Nanobody variants against a bacterial HicA family toxin

A binder at this site has to satisfy two kinds of surface at once: helices that expose aliphatic side chains beside charged ones, and an N-terminal loop that mixes basic residues with a proline and backbone polar groups. Covering hydrophobic surface is generally favorable, but charges and hydrogen-bonding groups that lose their water need new partners. The target is a bacterial HicA family toxin from a type II toxin-antitoxin system, and the binder is a nanobody (VHH) of 121 residues. All structures and outcomes here come from computational predictions of the interface, not from measurements.

Target sequence: MAKLPRLKAQEAEKLLLKAGFKMVRSKGSHRIYRKGERRIIVPFHTSKTLHPKIVKQILKSIND

Starting nanobody: EVQLVESGGGVVQPGGSLRLSCAASGFTLRYNLNYWYRQAAGIERELIASIDTNDDEDYVKSVKGRFTISRDNSENTMYLQMNSLRAEDTGLYYCATLMRDPSTGKYILHWGQGTLVTVSS

The two are predicted to dock like this:
Amino acid sequence: MAKLPRLKAQEAEKLLLKAGFKMVRSKGSHRIYRKGERRIIVPFHTSKTLHPKIVKQILKSIND
Amino acid sequence: EVQLVESGGGVVQPGGSLRLSCAASGFTLRYNLNYWYRQAAGIERELIASIDTNDDEDYVKSVKGRFTISRDNSENTMYLQMNSLRAEDTGLYYCATLMRDPSTGKYILHWGQGTLVTVSS
């Protein structure tokens, strides 16, 4: 059974950009990425890892 | 072919130390996100340590201060130094890497086979 990795926002951004997402806007500490109809919001808090639900959303979106 | 092979597990007494190794082949550890997980009997596998591409380390509370993750880029091998071992540290230890699977193109965790650590008196 696979377990979710731990990701920081900067690592998630690298994965999203490599998968063809583009950062379309920034709202406060959050950055919004889009690829076609898909939209991912990533909170950029210094030194903190992302919540597991966000990690799951990111991996699902880059793998679809 | 992507492979991760753990070694260094064994039986130790409480308070003892072990160093686990994770030898990688088919890809370069340095450019990927690397992790140690462990699994006690009857429990889901849990993340315990990570090292990113900037060599930033992170640990769960139960191992922080006792375990150290490191990577030797010239040997393409990562390590887990485990000190002050406790009975609750007993389990299978897995290394894992998040990277693109060459055959499917998807980002997934790639796992080793696990190495058994038993802490008992």
């Amino acid at each position: 059974m696979a377990k979710l990795p731990r990701l920081k926002a900067q690592e998630a951004e690298k994965l999203l950009l490599k998968a063809g997402f583009k950062m379309v806007r920034s709202k406060g500490s959050h950055r919004i990425y889009r690829k076609g109809e898909r939209r991912i919001i990533v909170p950029f808090h210094t030194s903190k890892t992302l919540h597991p639900k966000i990690v799951k959303q990111i991996l699902k979106s880059i793998n679809d | 072919e992507v492979q991760l092979v753990e070694s260094g597990g064994g039986v130790v007494q409480p308070g003892g130390s072990l160093r686990l190794s994770c030898a990688a082949s088919g890809f370069t550890l340095r450019y990927n996100l690397n992790y140690w997980y462990r699994q006690a009997a009857g429990i889901e596998r849990e993340l315990i340590a990570s090292i990113d591409t900037n060599d930033d380390e992170d640990y769960v509370k139960s191992v922080k201060g006792r375990f150290t993750i490191s990577r030797d880029n010239s040997e393409n091998t990562m390590y887990l130094q485990m000190n002050s071992l406790r009975a609750e540290d007993t389990g299978l230890y897995y290394c894992a890497t998040l990277m693109r699977d060459p055959s499917t193109g998807k980002y997934i965790l790639h796992w080793g086979q696990g190495t058994l650590v038993t802490v008992s008196s």

Residues are numbered sequentially along each chain, not by an antibody convention. Every swap is in the nanobody, and each trial is built on and compared with the incumbent, the best design up to that point.

Trial 1 is Tyr107→Leu in CDR3. The tyrosine lies against target Leu15 and Ile62, and its backbone hydrogen-bonds to target Asn63. The swap gives a predicted gain and becomes the incumbent. Leucine keeps those contacts and also reaches target Leu59, which nanobody Leu98 stops touching. A branched aliphatic side chain probably fits this helical patch better than a flat ring does.

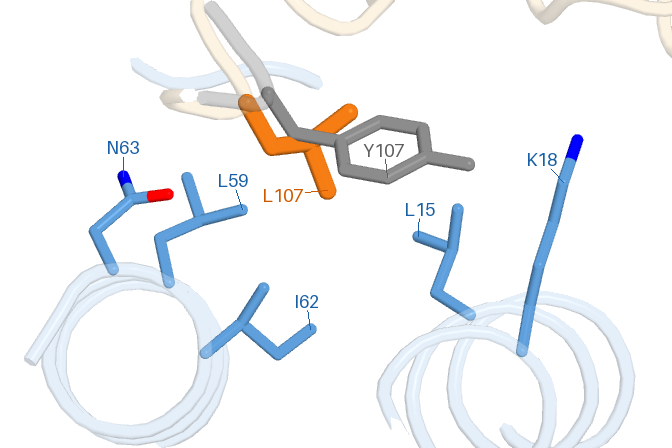
Tyr107→Leu, with the old side chain in gray, the new one in orange, and target Leu15, Lys18, Leu59, Ile62 and Asn63 in blue. Throughout, dashed lines are the polar contacts of just the one model drawn; only those that persist from model to model count as bonds in the text.

Trial 2, Asp58→Ser, replaces a CDR2 residue that rests against target Arg6 and forms a salt bridge with it. Predicted affinity is about the same, and the incumbent stays. Serine only grazes the arginine, so the bridge seems to add little, perhaps because water competes for both charges.

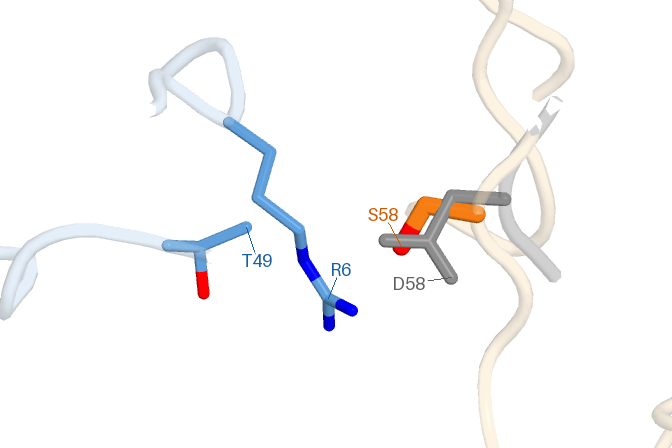
Asp58→Ser beside target Arg6 and Thr49.

Trial 3 is Tyr35→Phe in CDR1, where the tyrosine sits against target Pro5 and Arg6 and hydrogen-bonds to the Arg6 backbone. The variant is predicted to bind far worse, and no reliable model of the complex emerges. Since only the hydroxyl is removed, its hydrogen bond is likely to be an important anchor on the target loop.

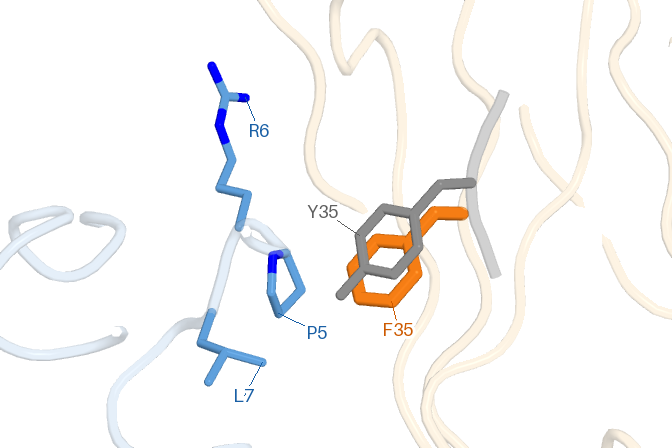
Tyr35→Phe with target Pro5, Arg6 and Leu7.

Trial 4, Tyr35→Arg, exchanges the same tyrosine, with its hold on target Pro5 and Arg6, for a long cation. The predicted loss is large, and the nanobody's placement is uncertain. Arginine can donate hydrogen bonds, but it lacks the rigid ring and would bring positive charge to an already basic loop, either of which could explain the result.

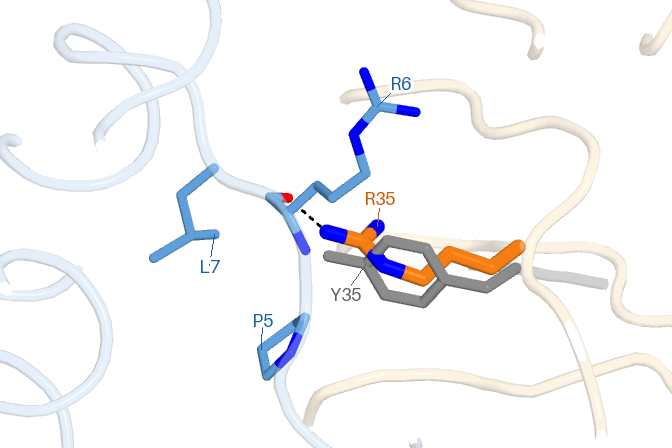
Tyr35→Arg with target Pro5, Arg6 and Leu7.

Trial 5 combines Lys106→His + Leu107→Phe. The lysine leans on target Asn63, while the leucine covers target Leu15, Leu59 and Ile62. The pair underperforms badly in silico and leaves no dependable structure to inspect. A ring at 107 may suit the patch poorly, but its effect cannot be separated from that of the histidine.

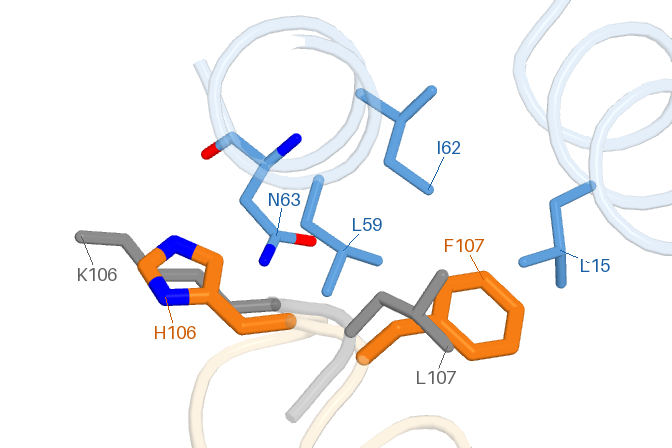
Lys106→His + Leu107→Phe near target Leu15, Leu59, Ile62 and Asn63.

Trial 6, Tyr35→Ala + Leu107→Met, changes both the tyrosine on target Pro5 and Arg6 and the leucine on the helical patch. Predicted affinity is far lower, with no settled binding arrangement. Alanine removes ring and hydroxyl together, which could be enough to account for the loss, so little can be concluded about methionine at 107.

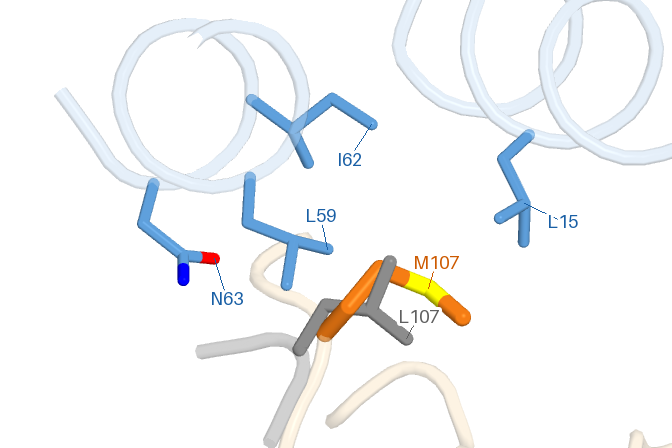
Leu107→Met, with the variant laid onto the earlier design's pose, beside target Leu15, Leu59, Ile62 and Asn63.

Trial 7 is Arg100→Phe + Leu107→Tyr. The CDR3 arginine only brushes target Ala19, Ile62 and Asn63, whereas the leucine is seated on target Leu15, Leu59 and Ile62. The modelled interface deteriorates sharply, to the point that new contacts cannot be assigned. Tyrosine at 107 is compatible with a defined complex in the starting design, so the swap at 100 probably adds to the damage, alone or in combination.

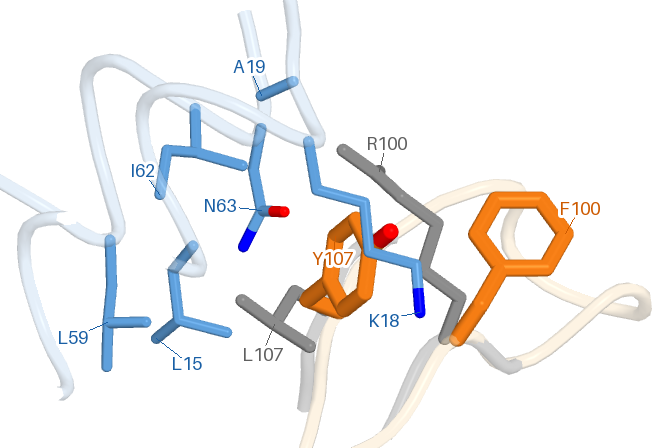
Arg100→Phe + Leu107→Tyr with target Leu15, Lys18, Ala19, Leu59, Ile62 and Asn63.

Trial 8, Ser50→Thr, adds a methyl group to a CDR2 residue in marginal contact with target Arg6. The prediction is essentially unchanged, and the swap is not kept. Threonine makes no consistent contact with the target, suggesting that neither small alcohol contributes much here.

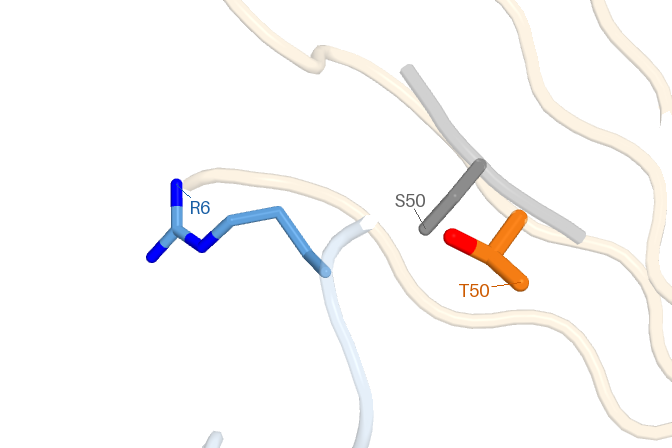
Ser50→Thr beside target Arg6.

Trial 9 is Leu33→His in CDR1, where the leucine rests against target Glu11. The result is a predicted loss. Histidine nevertheless touches target Leu7, Glu11 and Leu15 and hydrogen-bonds to the glutamate, so the contacts do not explain the outcome. One possibility is that partly burying a polar ring beside leucines costs more than the new bond returns.

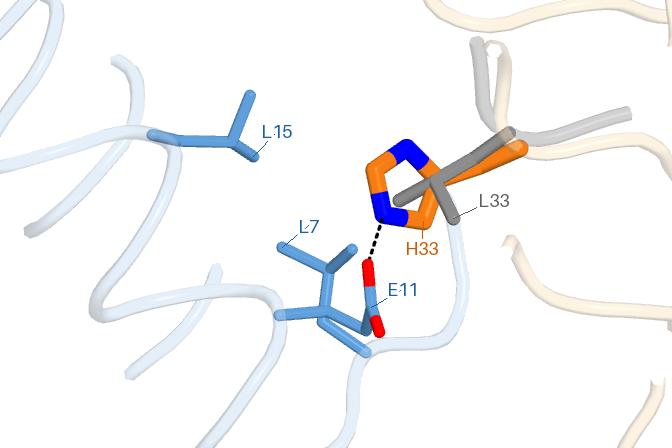
Leu33→His among target Leu7, Glu11 and Leu15.

Trial 10, Leu107→Trp, puts an indole in place of the leucine on target Leu15, Leu59 and Ile62. This variant underperforms the incumbent in silico. Tryptophan retains target Leu15 and Ile62 and the backbone bond to Asn63, but misses Leu59. A new hydrogen bond from nanobody Tyr37 to the backbone of target Lys3 does not make up the difference. As with tyrosine, shape appears to matter more at 107 than sheer hydrophobic area.

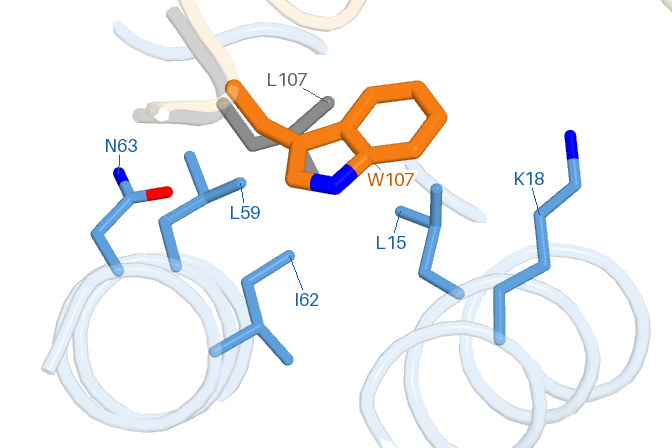
Leu107→Trp with target Leu15, Lys18, Leu59, Ile62 and Asn63.

Trial 11 pairs Met99→Ala + Leu107→Tyr. The methionine has no persistent target contact, and the leucine occupies the helical patch. Predicted affinity is lower. Alanine also stays clear of the target, while tyrosine restores the starting arrangement, in which target Leu59 is covered by nanobody Leu98 instead of residue 107. Reversing the first swap may be sufficient explanation, and the part played by alanine is unresolved.

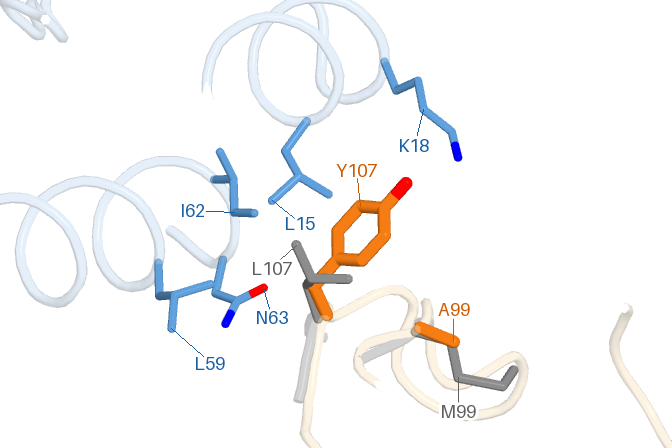
Met99→Ala + Leu107→Tyr with target Leu15, Lys18, Leu59, Ile62 and Asn63.

Trial 12, Leu98→Ile + Leu109→Phe, alters two CDR3 leucines that both lie against target Pro5. A large predicted loss follows, and the complex cannot be modelled with confidence. Both replacements are hydrophobic, which suggests that packing around the proline depends on shape, though either swap could be responsible.

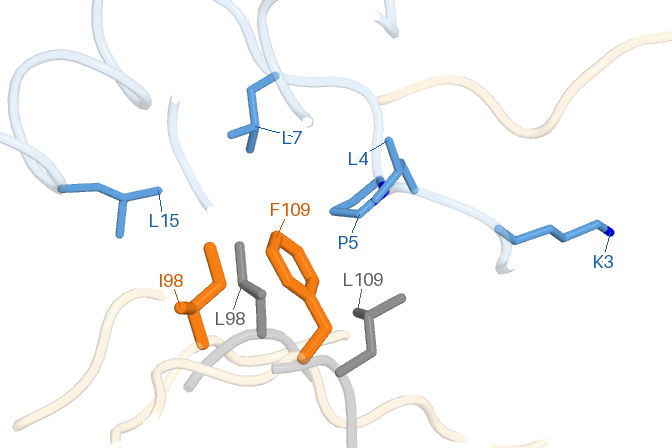
Leu98→Ile + Leu109→Phe near target Lys3, Leu4, Pro5, Leu7 and Leu15.

Trial 13 is Leu33→His + Leu107→Asp, replacing the leucine on target Glu11 and the one on target Leu15, Leu59 and Ile62. The design is predicted to bind far worse and has no trustworthy bound geometry. Histidine at 33 is already unfavorable alone, and a carboxylate on the aliphatic patch would probably add a heavy desolvation cost.

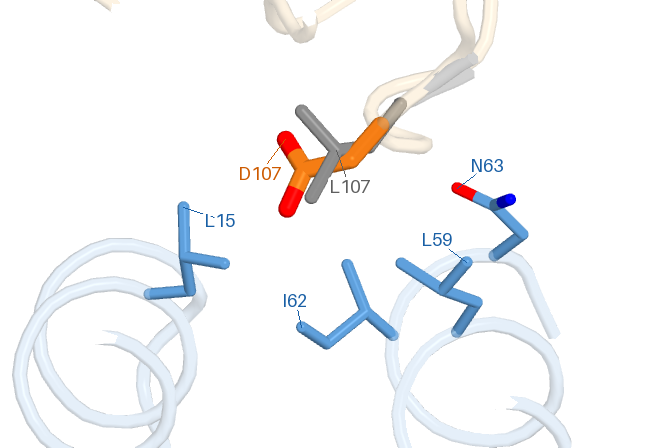
Leu107→Asp, with the variant laid onto the earlier design's pose, beside target Leu15, Leu59, Ile62 and Asn63.

Trial 14 combines Asp52→Ser + Asp58→Tyr in CDR2. Asp52 sits close to the like charge of target Glu11, and Asp58 pairs with target Arg6. The modelled interface improves, and both swaps join Leu107 in the incumbent. Serine only skims Glu11, tyrosine lies against Arg6 without the salt bridge, and nanobody Asn54 gains a hydrogen bond to target Lys14. Relief of charge repulsion and aromatic packing on the arginine are both plausible causes, but neither swap is tested alone.

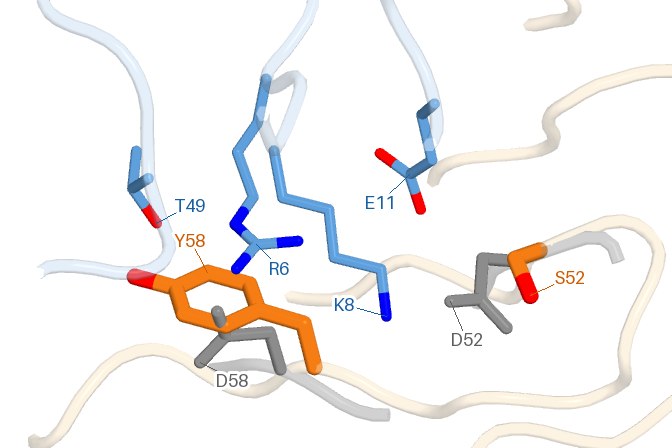
Asp52→Ser + Asp58→Tyr with target Arg6, Lys8, Glu11 and Thr49.

Trial 15, Ser52→Leu + Leu107→Tyr, replaces the serine at the edge of target Glu11 and the leucine on the helical patch. Predicted affinity is much lower, and the binding mode is unresolved. Tyrosine is already the less favored residue at 107, and a larger nonpolar group at 52 may also crowd the glutamate or screen it from water.

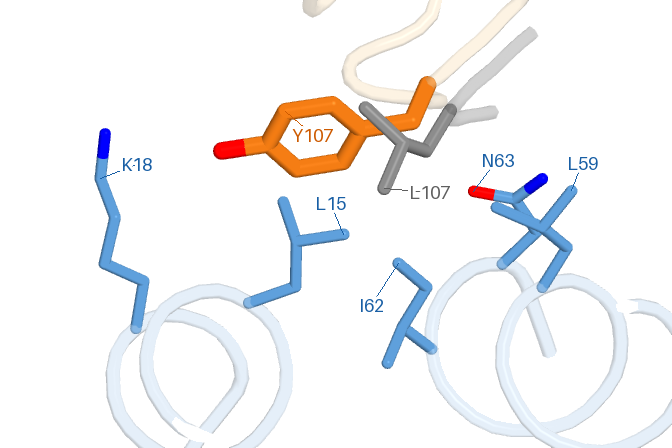
The Leu107→Tyr swap with target Leu15, Lys18, Leu59, Ile62 and Asn63.

Trial 16, Leu98→Val, shortens one of the side chains on target Pro5. The modelled interface deteriorates severely. Valine still touches the proline, but nanobody Leu107 loses target Leu59 and nanobody Asn54 loses its bond to target Lys14. These indirect changes suggest that Leu98 helps set how CDR3, and perhaps the whole nanobody, sits on the target, a role that a shorter, beta-branched residue may fill poorly.

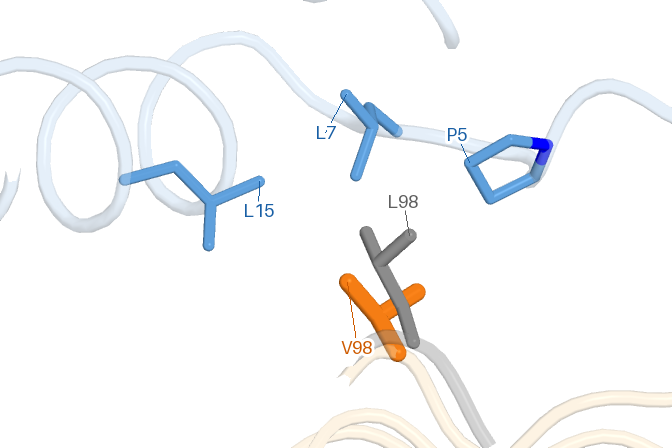
Leu98→Val beside target Pro5, Leu7 and Leu15.

Trial 17 is Ser50→Asp, at the serine that makes only glancing contact with target Arg6. The variant outperforms the incumbent in silico and replaces it. Aspartate forms a salt bridge with Arg6, while the bond from nanobody Asn54 to target Lys14 disappears. Charge pairing is the likely benefit, since neutral threonine makes no difference here and the arginine has lost its earlier acidic partner at position 58.

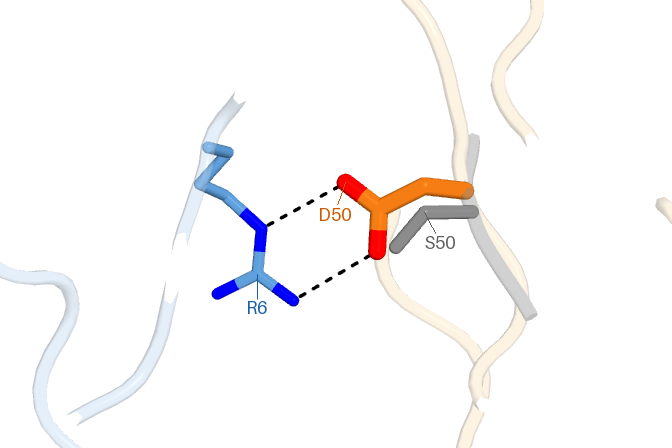
Ser50→Asp beside target Arg6.

The best design overall carries Ser50→Asp + Asp52→Ser + Asp58→Tyr + Tyr107→Leu. It is predicted to bind far better than the starting nanobody, and its interface is modelled with confidence.

Final nanobody: EVQLVESGGGVVQPGGSLRLSCAASGFTLRYNLNYWYRQAAGIERELIADISTNDDEYYVKSVKGRFTISRDNSENTMYLQMNSLRAEDTGLYYCATLMRDPSTGKLILHWGQGTLVTVSS

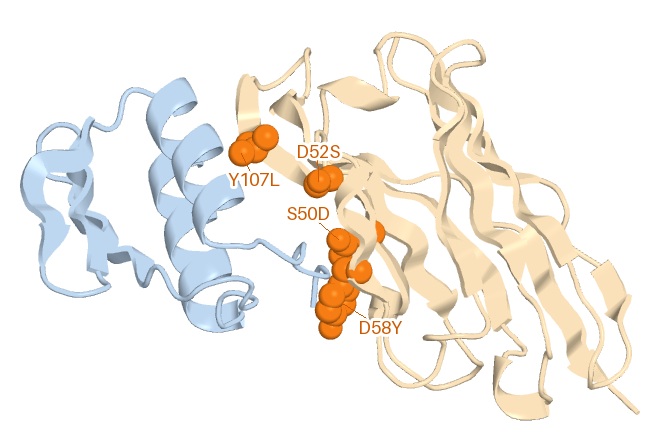
The whole final complex, with the target in pale blue, the nanobody in pale orange, and side chains that differ from the start as orange spheres.

On the target's N-terminal loop, the predictions favor tyrosine at nanobody position 35, with its ring on target Pro5 and Arg6 and its hydrogen bond to the backbone. They also favor leucine at 98 against the proline, alongside nanobody Leu109, which is only varied as part of a pair. Around target Arg6, the preferred combination is aspartate at 50 with tyrosine at 58, accompanied by a small neutral residue at 52 near target Glu11. Further support in the final model comes from untested positions: nanobody Tyr37 bonds to the backbone of target Leu4, nanobody Leu47 and Trp111 rest on target Arg6 and Lys3 respectively, and nanobody Asp56 forms a salt bridge with target Lys8.

On the helices, the predictions favor leucine at nanobody position 107, spanning target Leu15, Leu59 and Ile62 while its backbone bonds to target Asn63, and leucine over histidine at 33. They argue against large aromatic rings at 107, replacing the tyrosine at 35 and shortening the leucine at 98. With less certainty, because the evidence comes from paired swaps, they also disfavor an acid at 107, an acid or a bulky residue at 52, and phenylalanine at 100.